The target is NADH dehydrogenase [ubiquinone] 1 beta subcomplex subunit 7 from Dictyostelium discoideum.

Target sequence: MTGHAPESTFNADGSRKMIATQQQCEDKNLPLSFRDYCAHLLIPLNDCRVSTYYAPWKCMDEKHAYEGCQYDEYLYRKIKKSEQDEAERIKREVVIEKENPKDRPYEEIKLS

Starting antibody Fv, with VH and VL each numbered sequentially: VH: EVQLVQSGAEVKKPGSSVKVSCKASGGIFRRYAISWVRQAPGQGLEWMGVILPIDDFINYAQKFQGRVTITADESTSTAYMELSSLRSEDTAVYYCARSNPFYLQRFYFNYWGQGTLVTVSS VL: NFMLTQPHSVSESPGKTVTISCTRSSGNIRYYSVQWYQQRPGSAPTTVIYDNSKRPSGVPDRFSGSIDSSSNSASLTISGLKTEDEADYYCQSQDFSLKTAVFGGGTKLTVL

Backbone model:
Amino acid sequence: MTGHAPESTFNADGSRKMIATQQQCEDKNLPLSFRDYCAHLLIPLNDCRVSTYYAPWKCMDEKHAYEGCQYDEYLYRKIKKSEQDEAERIKREVVIEKENPKDRPYEEIKLS
Amino acid sequence: EVQLVQSGAEVKKPGSSVKVSCKASGGIFRRYAISWVRQAPGQGLEWMGVILPIDDFINYAQKFQGRVTITADESTSTAYMELSSLRSEDTAVYYCARSNPFYLQRFYFNYWGQGTLVTVSS
Amino acid sequence: NFMLTQPHSVSESPGKTVTISCTRSSGNIRYYSVQWYQQRPGSAPTTVIYDNSKRPSGVPDRFSGSIDSSSNSASLTISGLKTEDEADYYCQSQDFSLKTAVFGGGTKLTVL
């Protein structure tokens, strides 16, 4: 089977996309702790390592694809935390304006 | 709308430094990657490096390691590229380009600045 | 380190189809994405293909991209050639570490 570019790990709405199925993970005996959004890249990495007798200089493409995906998991969490912190800050500002009516004379609340 | 506006053309002497700016609008600046790409007259595109402010990530092409410094000022939504020890071979148009921060997407250069001509001559 | 090799020039008549190749010297192309940029004289590059085969909004569907793992190459295909397609075309991909980008040498397309 000719290779294809890695499928995007993001849905159209920006959320993470789980590509590996439960069956694919079970068929490859993937431990539950490794069944994350990057499992579809870990499976071919593991297959390559087995077929090359775990030679440390082999499977570099597969390894870098998997590591890239893991980095994206970290970055996604960091971005989502940043978004959550900003949303909480905005909610606090709205509550403060409600508790000080003189500062809210029918003006729209700015979100920034 | 995303827009990348670069500083104006510069004429420099060999041995000096140049610092080109790239002001980005559209979205929250720190969450995007900014790459720098140059093009010598009549030549191809050459990637120089990238900055991703949210992760404090900076990386350079090996050819420019030691001469290039890429920085960002989040308060002004501006990225900077500084190239030191200029030589006549550094005469080129320098572009900034923006991409999403994620691993493969980071090098989908969706938006380009207008380019900055830097001329290095005696 | 790796290289992306493109033909120096290609030419074809209006209405015909041209294919521009981009061969990766090392590393399996299926684990990296390929972008294609169009540059007209005096202008900044613009993206015509990203992620191997996807078109940004506003790019005509006569532009298509593909990869071939057996030859470790990517192709930009432009059908129904128009005189405005006369430009330089660059492919671009990532290195093994996924931390740097590399451009091909560029292909000058002449529409006769």

Every structure and every effect on binding described here is computed by a predictive model, and none is measured.

The first candidate, VH Tyr103Pro, ranks far worse than the starting design, which remains the baseline. In CDR-H3, the tyrosine lies against target Gly68 and Asp72 and hydrogen bonds to Asp72 through its backbone. With proline, the antibody cannot be placed reliably. Proline lacks both an aromatic ring and an amide hydrogen, and it restricts the backbone, so any of these differences could be responsible.

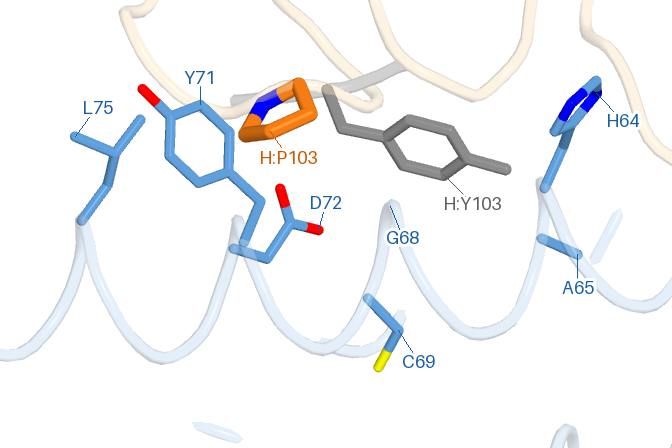
VH Tyr103Pro, with the old side chain in gray, the new one in orange, and target residues including Gly68 and Asp72 in blue. Here and below, any dashes link polar atoms that lie close in one sampled model; a bond that most other predictions lack is treated as absent in the text.

Combining VH Leu52Tyr, VH Pro101Val and VL Phe96His leaves computed binding about the same. Both VH positions still rest on target Leu75, and the VL histidine keeps the packing and backbone hydrogen bond with target His64. Preserving these partners may explain the tolerance, although other contacts rearrange. The baseline is kept.

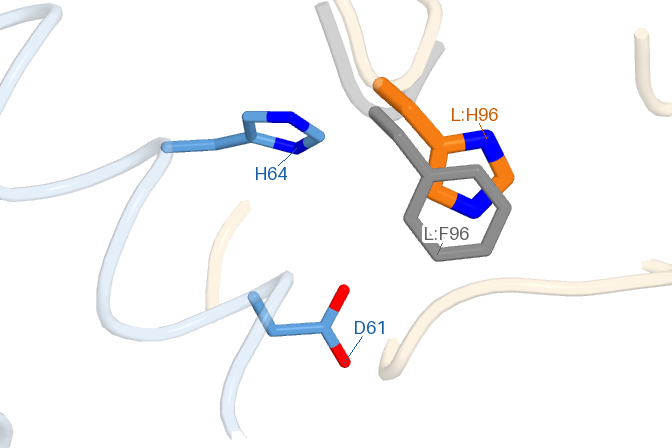
VL Phe96His beside target Asp61 and His64.

A candidate carrying VH Arg31Asn, VL Arg30Gly and VL Asn52Tyr is favored by the calculation and becomes the baseline. In CDR-H1, VH Asn31 trades the arginine's contact with target Glu83 for packing on Ile79 and a hydrogen bond to Ser82, while VH Ile28 settles against target Glu83 and Glu86. VL Gly30 forms a main-chain hydrogen bond with target Ala5, which the arginine only grazed, and VL Tyr52 retains contact with that alanine. This comparison cannot divide the credit among the substitutions.

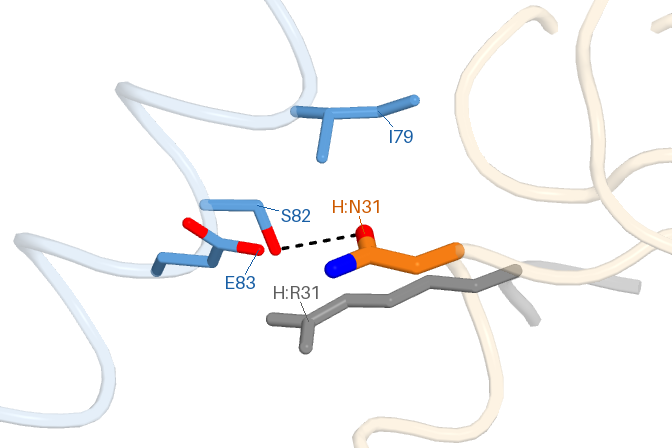
VH Arg31Asn with target Ile79, Ser82 and Glu83.

VH Arg106Ile ranks level with the baseline and is not retained. The CDR-H3 arginine only skims target Tyr71 and Leu75 in this pose, and isoleucine finds no lasting partner. The positive charge therefore seems to contribute little at this stage.

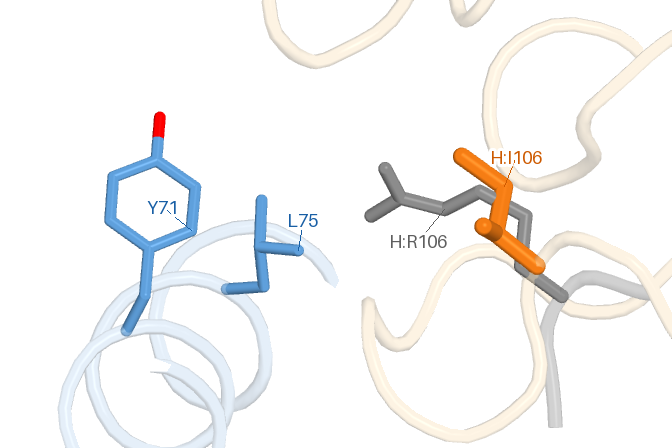
VH Arg106Ile near target Tyr71 and Leu75.

With VH Ile28Asn, VH Ile54Met and VL Ser33Asp together, computed binding goes down. VH Asn28 exchanges packing on target Glu83 and Glu86 for a hydrogen bond to Ser82. VH Met54 stays on target Lys78 but moves from Ile79 to Leu75, and VL position 33 has no stable contact in either form. As the pose shifts, VH Asn31 loses its bond to target Ser82 and VH Asp55 its salt bridge to target Lys78. These losses plausibly contribute, and the set is discarded.

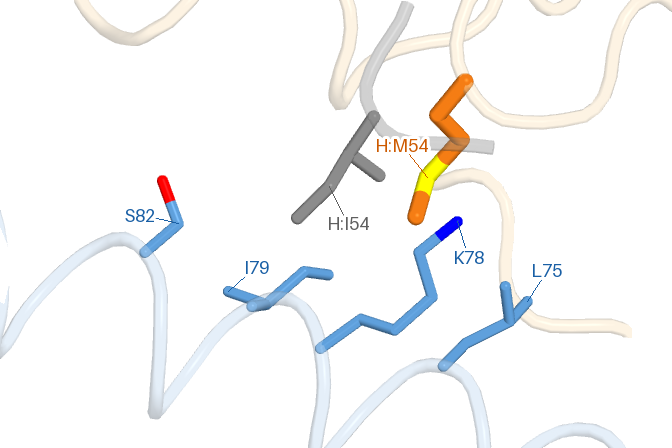
VH Ile54Met among target Leu75, Lys78, Ile79 and Ser82.

VH Ile28Tyr alone is disfavored by the calculation. The tyrosine keeps contact with target Glu86 but lies on Ser82 in place of Glu83, and VH Phe102 loses its packing on target Leu75. The smaller, branched isoleucine, which is retained, may fit better against the aliphatic parts of the glutamates on this helix.

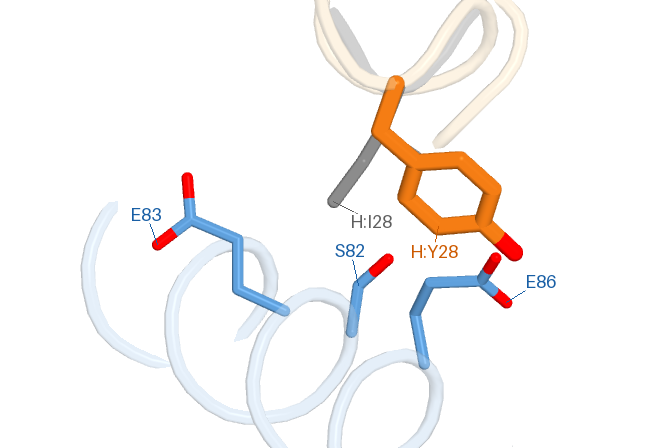
VH Ile28Tyr alongside target Ser82, Glu83 and Glu86.

The combination of VH Phe102Leu, VH Leu104His and VL Ser53His makes no appreciable difference to the ranking. VH Phe102 contacts target Phe10, Asp72, Leu75, Tyr76 and Ile79, whereas leucine, in a shifted pose, keeps Asp72 and reaches Ile109 and Leu111. VH His104 replaces a marginal contact with packing on target Gly68 and a hydrogen bond to Asp72, while VL His53 merely brushes target Ala5. Gains may offset losses, and the baseline stands.

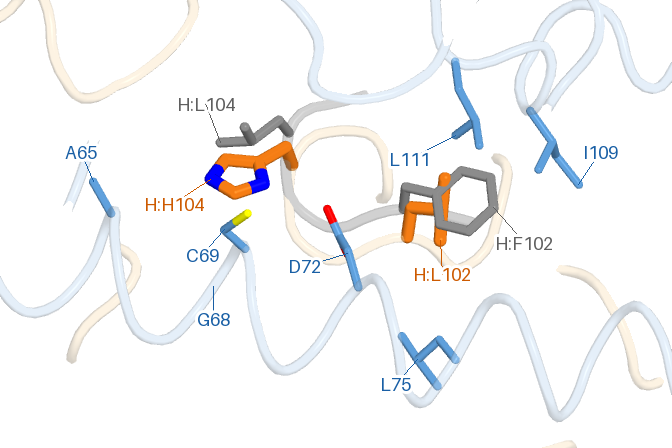
VH Phe102Leu and VH Leu104His with target Gly68, Asp72, Leu75, Ile109 and Leu111.

After VL Arg30Gly, the further substitution VL Gly30Glu leaves computed binding essentially unchanged and is not adopted. The main-chain bond to target Ala5 disappears, and the glutamate only lightly touches target Met1, Thr2 and Pro6. New packing elsewhere, including VL Ile67 on target His4, may compensate. Neither the glycine nor its bond appears essential.

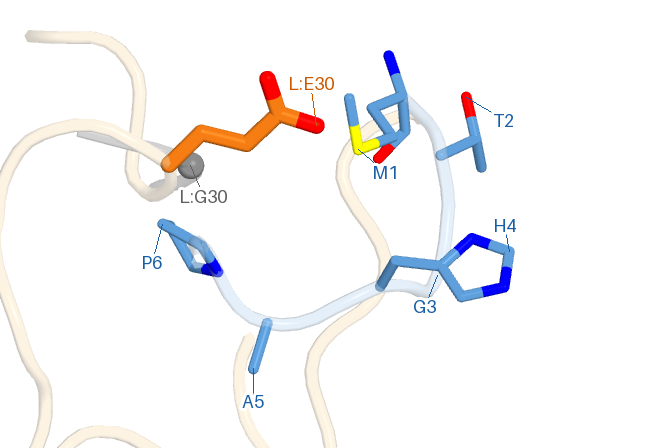
VL Gly30Glu next to the target segment from Met1 to Pro6.

VH Pro101Asp ranks better and is carried forward. The proline rests on target Ile79, yet the aspartate has no persistent partner on the target. The pose shifts: VH Phe102 gives up target Phe10 and Asp72, VH Tyr103 leaves target Gly68 to take them over, and VH Asp55 gains packing on target Tyr74. The benefit is probably indirect, through a rearranged CDR-H3. Removing proline may not be sufficient, since the earlier combination containing valine here brings no gain.

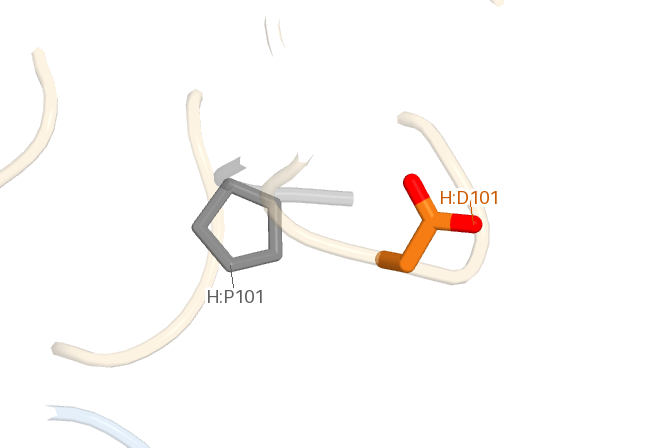
VH Pro101Asp, with the old binder laid onto the new pose and no target residue close enough to be drawn.

Computed binding goes up slightly with VL Lys54Ser, which joins the baseline. The CDR-L2 lysine has only a glancing contact with target Ser8, and the serine makes no steady contact. The contacts do not explain this small gain.

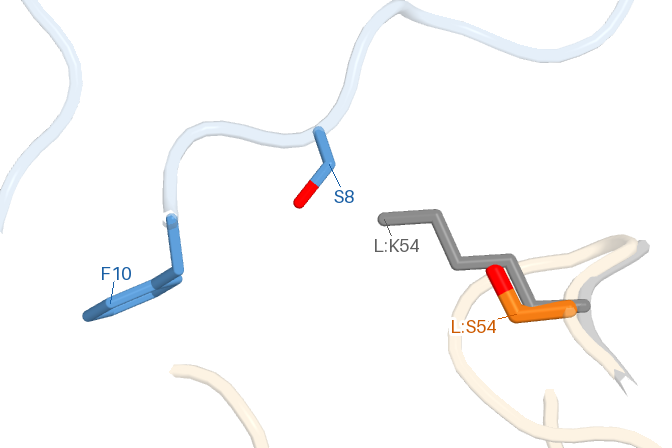
VL Lys54Ser with target Ser8 and Phe10.

The calculation disfavors VL Leu98Trp, so leucine stays. In CDR-L3, the leucine hardly reaches target His64, Ala65 and Gly68, whereas tryptophan packs against them and hydrogen bonds to the His64 backbone. Further contacts appear in VH. These additions leave the decline unexplained and show that a more extensive interface need not rank better.

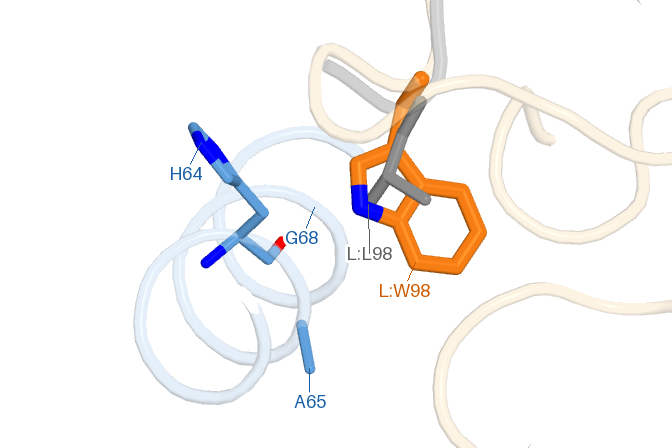
VL Leu98Trp beside target His64, Ala65 and Gly68.

VH Ile54Ser ranks far worse and is dropped. Serine preserves the backbone hydrogen bond from CDR-H2 to target Lys78 but loses the isoleucine's packing on Lys78 and Ile79. VH Tyr103 also comes away from target Asp72 and Tyr76. The likely cause is the missing nonpolar bulk, since a small polar residue cannot cover the lysine's carbon chain and the adjacent isoleucine.

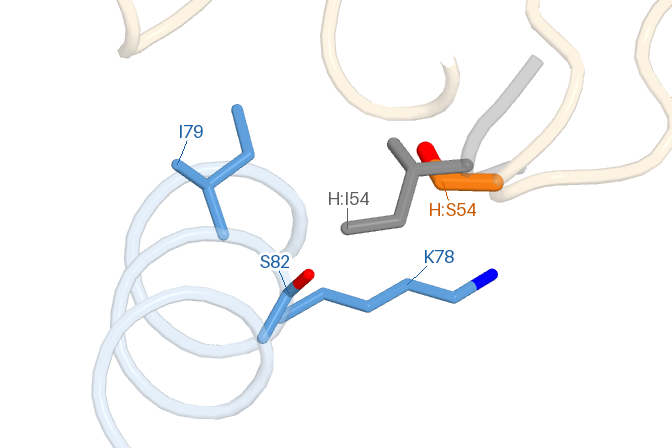
VH Ile54Ser with target Lys78, Ile79 and Ser82.

Introducing VH Tyr103Trp, VL Asn28Ser and VL Tyr52Asn together lowers computed binding, and none is kept. The tryptophan holds target Phe10 and Asp72 but exchanges Tyr76 for Ser8 and Thr9. VL Ser28 maintains the backbone bond to target Asp61, while VL Asn52 loses the tyrosine's packing on target Pro6. In the shifted pose, VH Gln105 also loses its hydrogen bonds to target Asp72. The decline cannot be assigned to one substitution.

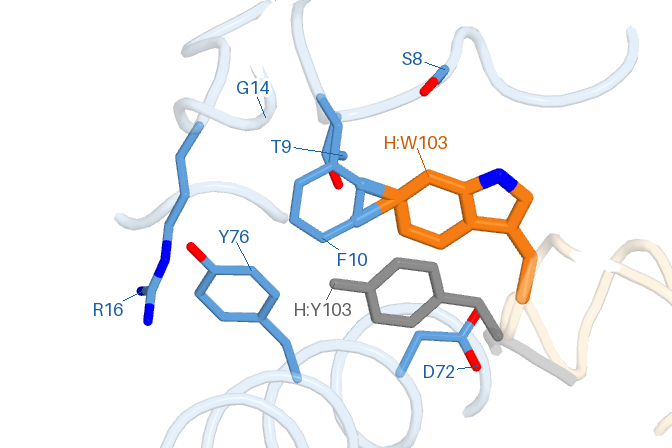
VH Tyr103Trp among target Ser8, Thr9, Phe10, Asp72 and Tyr76.

The candidate with VH Asn31Arg, VH Ile54Met and VL Tyr32Met is strongly disfavored, leaving the baseline in place. VH Arg31 forms a salt bridge with target Glu83 at the expense of contacts with Ile79 and Ser82. VH Met54 lies on target Ile79 and Ser82 but no longer engages Lys78, and VL Met32 forfeits the tyrosine's hydrogen bond and packing with target Asp61. The new salt bridge apparently cannot make up for these combined losses.

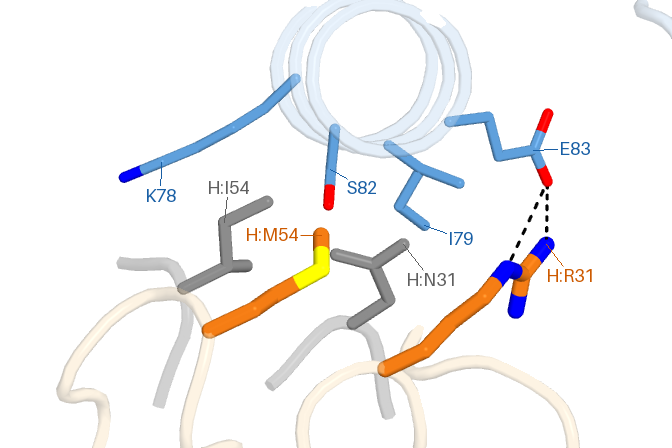
VH Ile54Met and VH Asn31Arg with target Lys78, Ile79, Ser82 and Glu83.

On its own, the reversion VL Tyr52Asn ranks worse, and tyrosine is retained. Asparagine still contacts target Pro6 and even adds a hydrogen bond to its backbone, but VL Asn28 and VL Tyr32 lose their hydrogen bonds to target Asp61. The aromatic ring may help seat VL so that CDR-L1 reaches Asp61, which suggests that it contributes to the earlier combined gain.

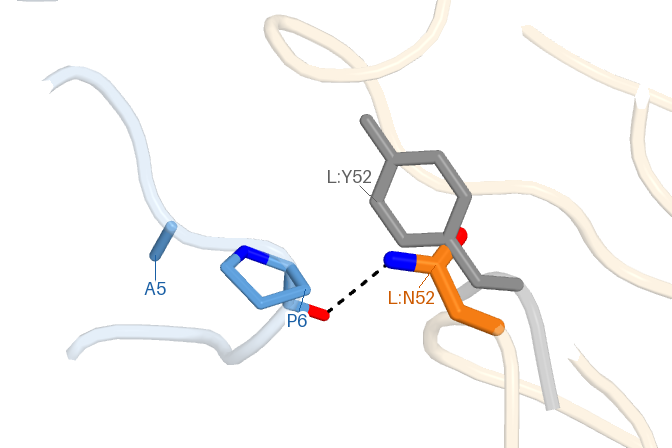
VL Tyr52Asn beside target Ala5 and Pro6.

The best design overall carries VH Arg31Asn, VH Pro101Asp, VL Arg30Gly, VL Asn52Tyr and VL Lys54Ser. It ranks far better than the starting design, and its interface is predicted with moderate confidence.

Its sequence is: VH: EVQLVQSGAEVKKPGSSVKVSCKASGGIFRNYAISWVRQAPGQGLEWMGVILPIDDFINYAQKFQGRVTITADESTSTAYMELSSLRSEDTAVYYCARSNDFYLQRFYFNYWGQGTLVTVSS VL: NFMLTQPHSVSESPGKTVTISCTRSSGNIGYYSVQWYQQRPGSAPTTVIYDYSSRPSGVPDRFSGSIDSSSNSASLTISGLKTEDEADYYCQSQDFSLKTAVFGGGTKLTVL

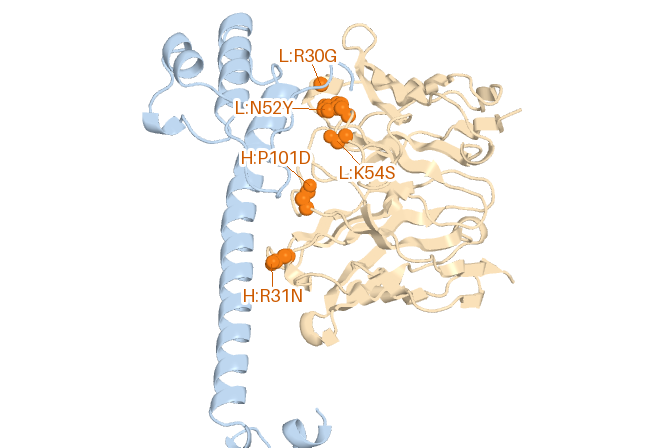
The whole final complex, with the target in pale blue, the binder in pale orange and the side chains that differ from the start as orange spheres.

The predictions favor a binder that follows the target's helical surface from Asp61 to Glu86 while also engaging its N-terminal loop. Single substitutions give the clearest support to branched nonpolar residues at VH Ile54, against target Lys78 and Ile79, and at VH Ile28, against target Glu83 and Glu86. They also support keeping the aromatic VL Tyr52, on target Pro6, and VH Tyr103, which finally lies on target Phe10, Asp72 and Tyr76. Aspartate is favored at VH position 101 and, slightly, serine at VL position 54, both without steady target contact.

The modelled interface also uses polar side chains whose individual contributions are not isolated. VH Asn31 bonds to target Ser82, VH Asp55 to target Tyr71, Tyr74 and Lys78, VH Gln105 to target Asp72, and VL Tyr32 to target Asp61.

The predictions weigh most heavily against proline at VH position 103, serine at VH position 54, and the combination that gives up contacts with target Asp61, Lys78 and Ser82 from their established partners. They also disfavor asparagine at VL position 52 and the bulky rings tried at VH position 28 and VL position 98, so preserving the existing fit appears to matter more than adding a local contact.